Student: The target is a bacterial OmpA family protein, possibly one domain of it: MAIKVQGYPGSRVVIDGHTDSVGSKEYNQELSVNRAKAVRDYFLTIENLINFQIEIHGYGESQPIAPNETEEGREKNRRVEIIIVP

The starting nanobody, numbered sequentially rather than by an antibody scheme, is: QVQLVESGGGLVQPGGSLRLSCAASGFVDGIDRMYWVRQAPGKGPEWLSHMRLANGTTKYTDSVKGRFTISRDNAKNTLYLQMNSLKPDDTAVYYCVARERGRRRDFYWGQGTQVTVSS

How does it sit?

Tutor: Every structure and binding verdict here is computed, not measured. The binder's CDR3 runs along a target strand, where F107 pairs backbones with target V80. Binder Y35, P45 and W47 meet the target helix bearing A38 and Y42, and framework W109 hydrogen-bonds to target R78.

Student: The first round is A54->S/R105->L. A54 in CDR2 has no steady contact, and R105 in CDR3 rests on target I3. Is it correct that this outperforms the start?

Tutor: Incorrect; it is predicted to underperform. No reliable pose emerges, so contacts cannot explain why. The start remains the working design.

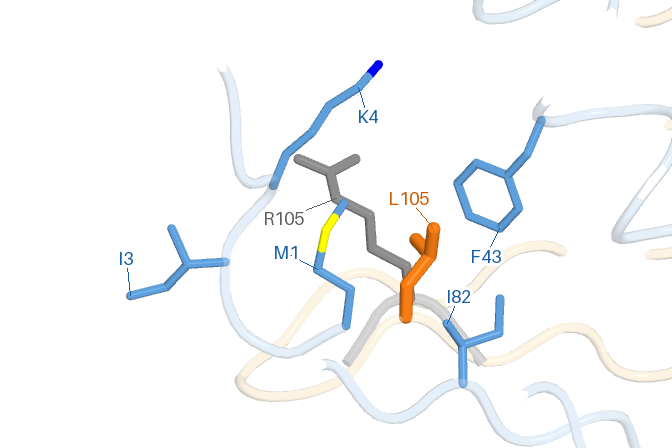
R105->L near target I3, F43 and I82, with the old side chain gray, the new one orange and target residues blue. Throughout, dashed lines are the polar contacts of just the one model drawn; the discussion ignores those that don't recur across predictions.

Student: Could R105->H/F107->W/Y108->H weaken the interaction? R105 touches target I3, F107 lies against target V39, Y42 and I82, and Y108 against target R79.

Tutor: Yes, it likely weakens it, and the pose is uncertain. Tryptophan may be too bulky there, but three edits share the blame.

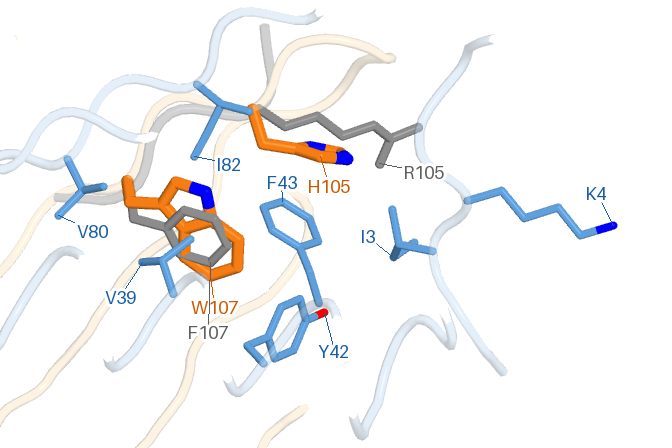
F107->W and R105->H laid onto the earlier pose, near target I3, V39, Y42 and I82.

Student: Judge D106->N/F107->L/Y108->F. D106 sits by the like charge of target E81 and hydrogen-bonds to target I82's backbone; the other two touch as before. Does binding drop?

Tutor: Yes, predicted binding drops, with no dependable pose. Perhaps losing the ring at 107 costs more than neutralizing 106 returns.

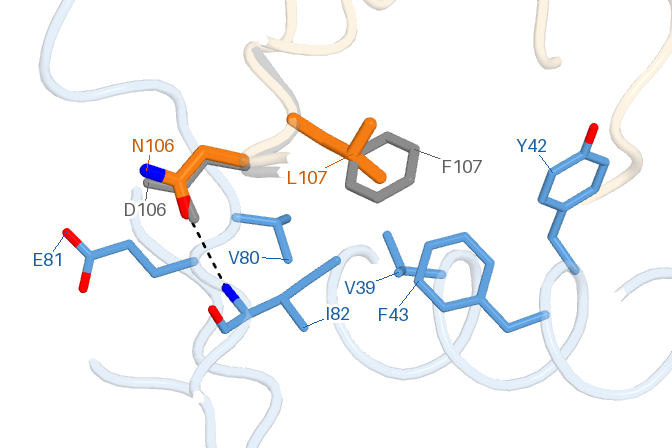
F107->L and D106->N near target V39, Y42, E81 and I82.

Student: Would D32->T/A54->S/D106->R bind any differently? Of these, only D106 touches the target, at E81 and I82.

Tutor: Yes, more strongly in the prediction, and this becomes the working design. R106 forms a salt bridge with target E81, while T32 and S54 make no steady contact. Turning repulsion into attraction is the likeliest reason, though that edit is not isolated.

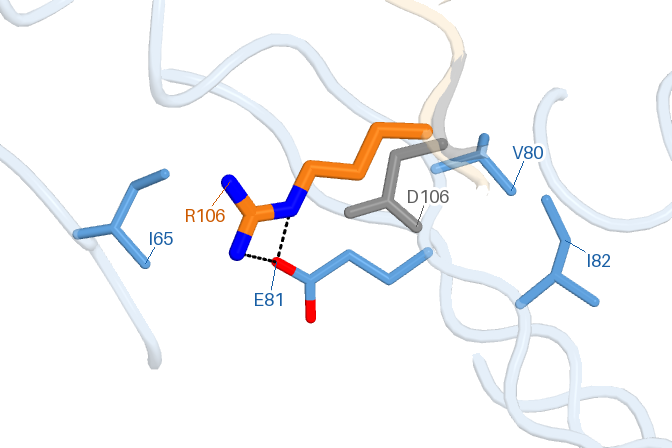
D106->R near target V80, E81 and I82.

Student: Is binding better after R33->E/T57->S? R33 in CDR1 now grazes target Y42 and E47, and T57 in CDR2 has no lasting contact.

Tutor: Not better; it is predicted to be about unchanged, so neither edit is kept. E33 only brushes target Y42. Elsewhere, binder R99 loses its salt bridge to target E47 while W109 gains packing on target R79; such shifts may cancel.

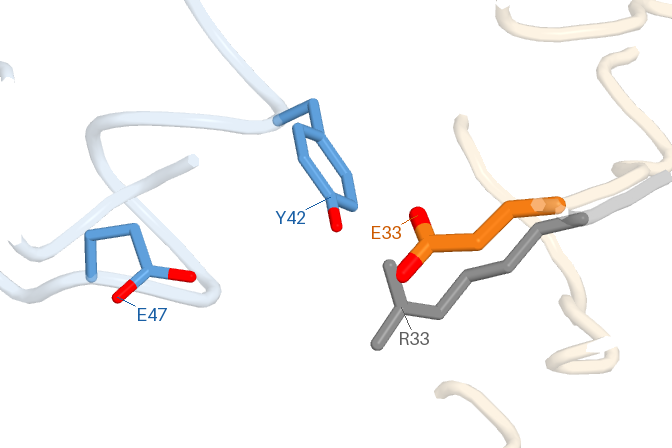
R33->E near target Y42 and E47.

Student: Is R33->N/R105->S/F107->L likely to be stickier? R33 is marginal, R105 packs and pairs backbones with target I82, and F107 touches target V39, Y42, F43 and I82.

Tutor: No, likely far less sticky, with no trustworthy pose. Shrinking both CDR3 side chains plausibly leaves that hydrophobic patch poorly covered.

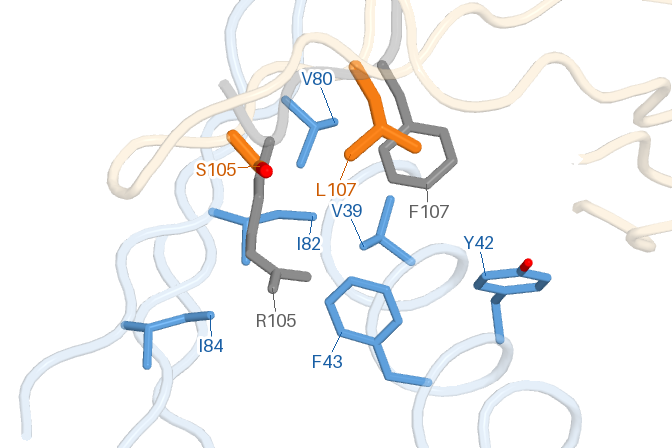
F107->L and R105->S near target V39, Y42, F43 and I82.

Student: Next is L53->V/R104->I/R105->L. L53 and R104 lack steady contacts, and R105 lies on target I82. Does it outperform the working design?

Tutor: It does, by prediction, and all three edits carry forward. L105 keeps the backbone bond and packs against target I3 and I82, while V53 and I104 have no steady partner. Leucine suits those nonpolar neighbors, but it also featured in the first round's loss, so its value may depend on context, perhaps on R106.

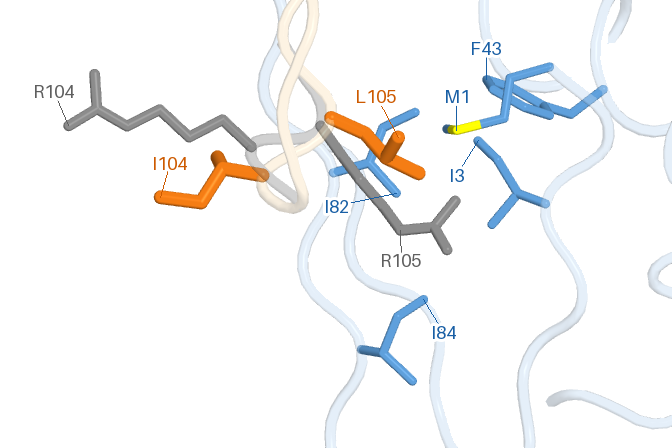
R105->L and R104->I near target I3, F43 and I82.

Student: Could L105->S/F107->L weaken things? L105 covers target I3 and I82, and F107 the patch around target V39 and Y42.

Tutor: Yes, a large weakening is predicted, and no convincing pose remains. This pair of substitutions again fares badly, presumably because it buries less nonpolar surface.

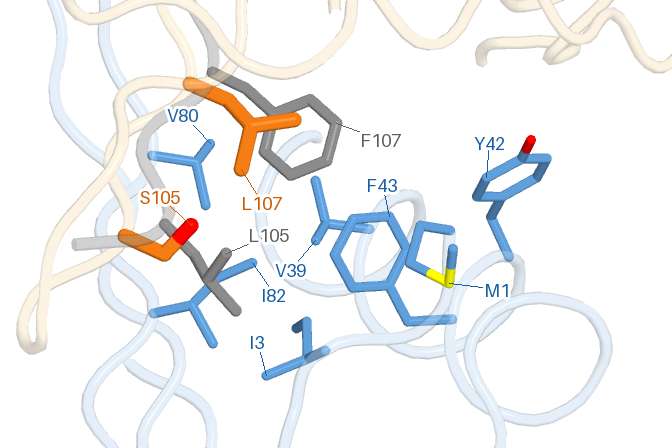
F107->L and L105->S near target I3, V39, Y42 and I82.

Student: Judge Y35->R/R52->K/R106->S. Y35 packs and hydrogen-bonds with target Y42, R52 skims target M1, and R106 bridges to target E81, though near positive target R79. Does binding drop?

Tutor: Yes, it drops sharply in the model, and the pose is unresolved. Serine cannot form the salt bridge, and arginine puts charge beside an aromatic ring; either could matter.

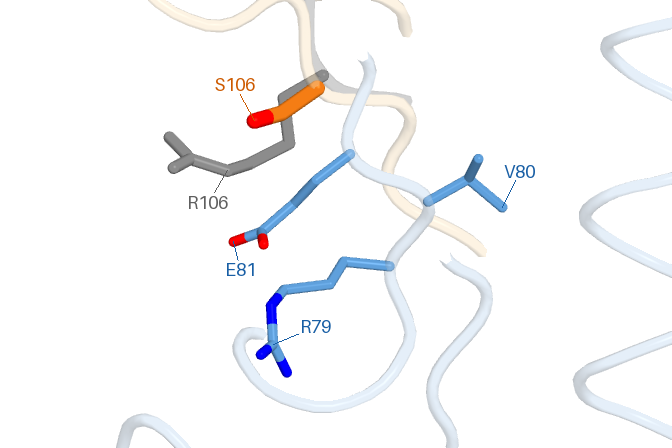
R106->S near target R79, V80 and E81.

Student: Would R106->H/F107->M make a difference? These hold the bridge to target E81 and the packing around target V39 and I82.

Tutor: Yes, it is expected to bind far more weakly, without a clear pose. Histidine is mostly neutral and methionine lacks a ring, so both contacts may suffer.

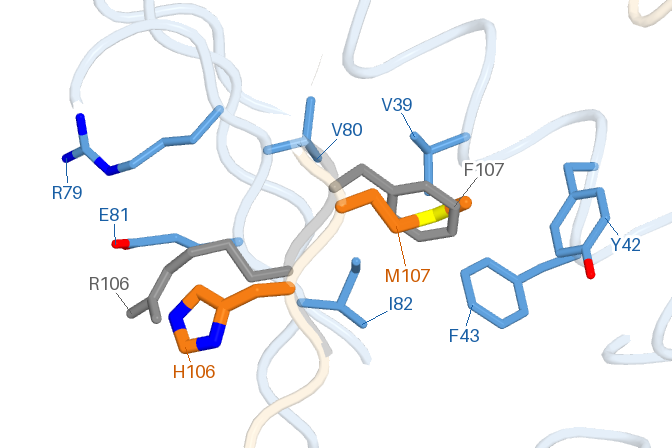
F107->M and R106->H near target V39, Y42, E81 and I82.

Student: Is binding better after R52->Y/R99->T/Y108->F? R52 grazes target M1, R99 grazes target M1 and I3, and Y108 leans on target K76 and R79.

Tutor: No, the prediction is worse. F108 keeps both contacts, T99 brushes target I3, and Y52 has no steady partner. Binder Q111 comes off target R78, but these small differences offer no clear cause.

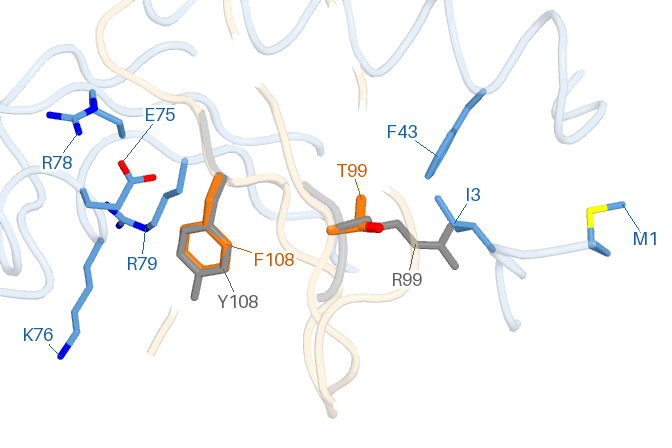
Y108->F and R99->T near target M1, I3, K76 and R79.

Student: Is R52->K/R106->F likely to be stickier? R52 hardly reaches target M1, and R106 pairs with target E81.

Tutor: No, likely much less sticky, and the placement is unreliable. Three different replacements for R106 now accompany large losses, which suggests its charge matters, although none comes alone.

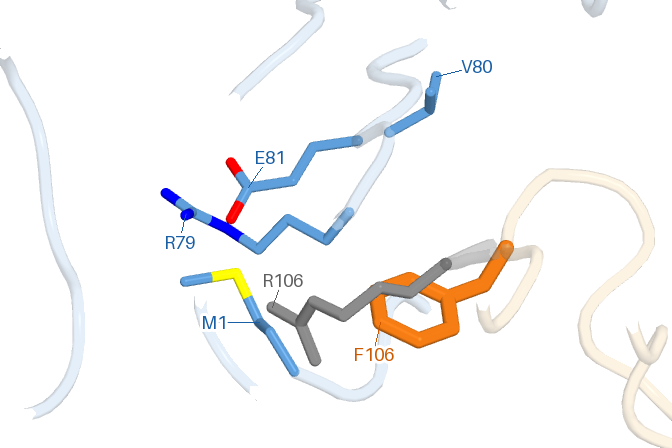
R106->F near target R79, V80 and E81.

Student: Then Y35->L/R99->M. Y35 hydrogen-bonds to target Y42, and R99 lightly touches target M1 and I3. Is it correct that this outperforms the working design?

Tutor: Correct, by a large predicted margin, and it becomes the working design. L35 still packs against target Y42, and binder H50 now supplies a hydrogen bond to it. Binder W47 moves from target A38 and V39 to D41 and T45. The smaller leucine may let the helix settle differently. M99 only brushes target I3, but shedding a charge there could also help.

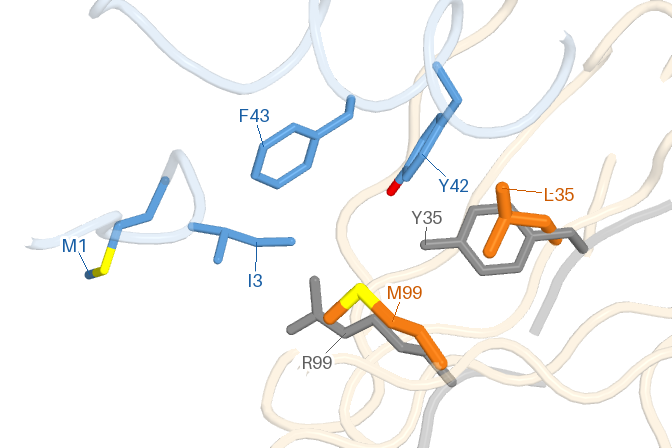
R99->M and Y35->L near target M1, I3 and Y42.

Student: Could I104->H/Y108->N weaken the interaction? I104 now rests on target E81, and Y108 on target K76.

Tutor: Yes, it likely weakens it. H104 shifts to target I83, N108 only skims target E75, R78 and R79, and binder R106 loses packing against target E81. The strand's flanking support seems to loosen.

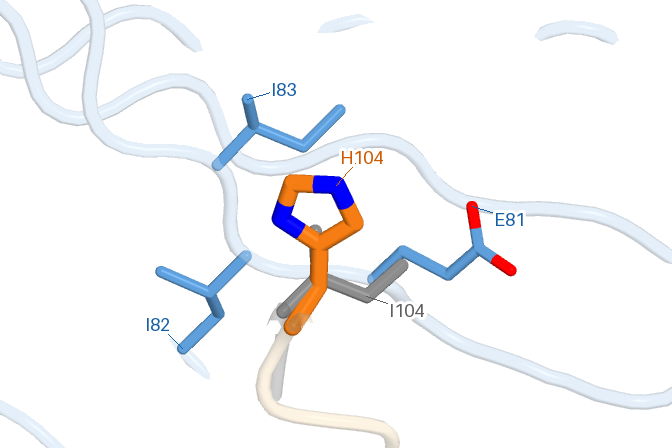
I104->H near target E81, I82 and I83.

Student: Judge L35->F/L105->F/Y108->F. L35 touches target Y42, L105 target F43 and I82, and Y108 target K76. Does binding drop?

Tutor: Yes, computed binding drops, although F105 adds target I3; F108 moves to target R79. Binder H50 loses its bond to target Y42, and W47 returns to target A38 and V39. A ring at 35 may obstruct the newer seating.

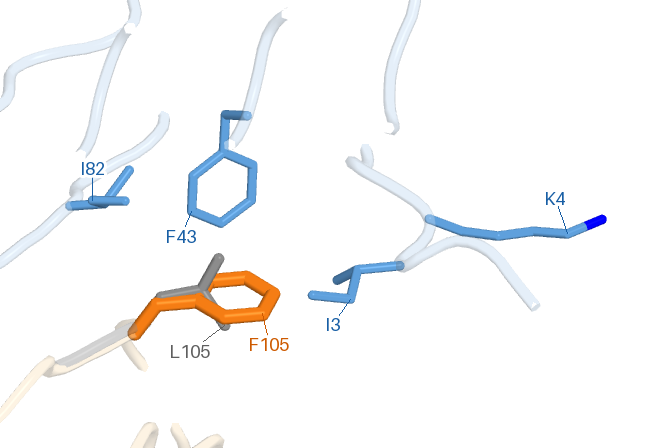
L105->F near target I3, F43 and I82.

Student: Would L35->Y/F107->I bind any differently? Both old residues touch target Y42, and F107 also covers target V39 and I82.

Tutor: Yes, more weakly, as modelled. Y35 regains its hydrogen bond, but W47 again slides back, consistent with a ring at 35 favoring the older seating. I107 keeps the backbone pairing yet misses target Y42, probably for lack of reach.

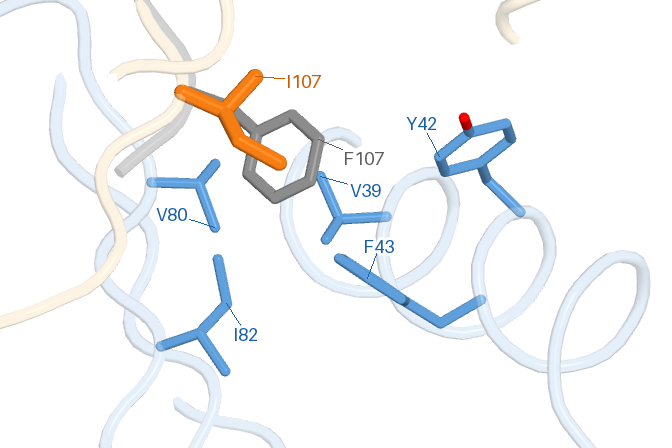
F107->I near target V39, Y42, V80 and I82.

Student: Which design is best overall?

Tutor: The one carrying D32->T/Y35->L/L53->V/A54->S/R99->M/R104->I/R105->L/D106->R. It is predicted to bind far better than the start, with a confidently modelled interface: QVQLVESGGGLVQPGGSLRLSCAASGFVDGITRMLWVRQAPGKGPEWLSHMRVSNGTTKYTDSVKGRFTISRDNAKNTLYLQMNSLKPDDTAVYYCVAMERGRILRFYWGQGTQVTVSS

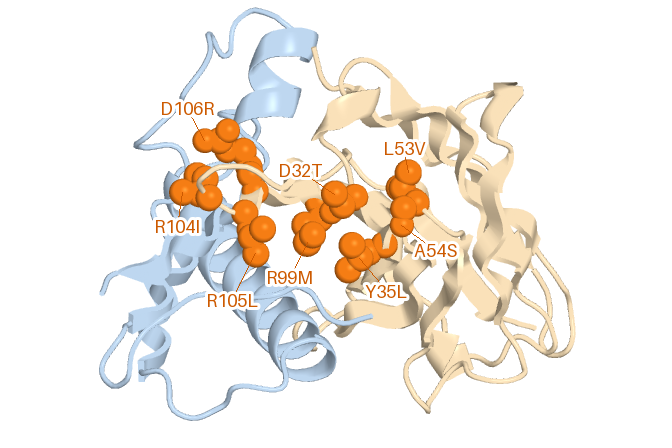
The whole final complex, target pale blue and binder pale orange, with side chains that differ from the start as orange spheres.

Student: So what does this target want?

Tutor: The predictions favor a CDR3 that pairs backbones with target V80 and I82, extended by binder W109 at target R78. Along it, they favor leucine at 105 against target F43 and I82, arginine at 106 opposite target E81, and phenylalanine at 107 against target V39, Y42 and I82, flanked by I104 and Y108. At the helix, they favor a compact nonpolar residue at binder 35, with binder W47 and H50 also meeting target Y42.

They disfavor an acidic or neutral 106, serine at 105, a ring at 35, and every tried replacement of F107 or Y108. Because the edits come in groups, each preference remains an inference.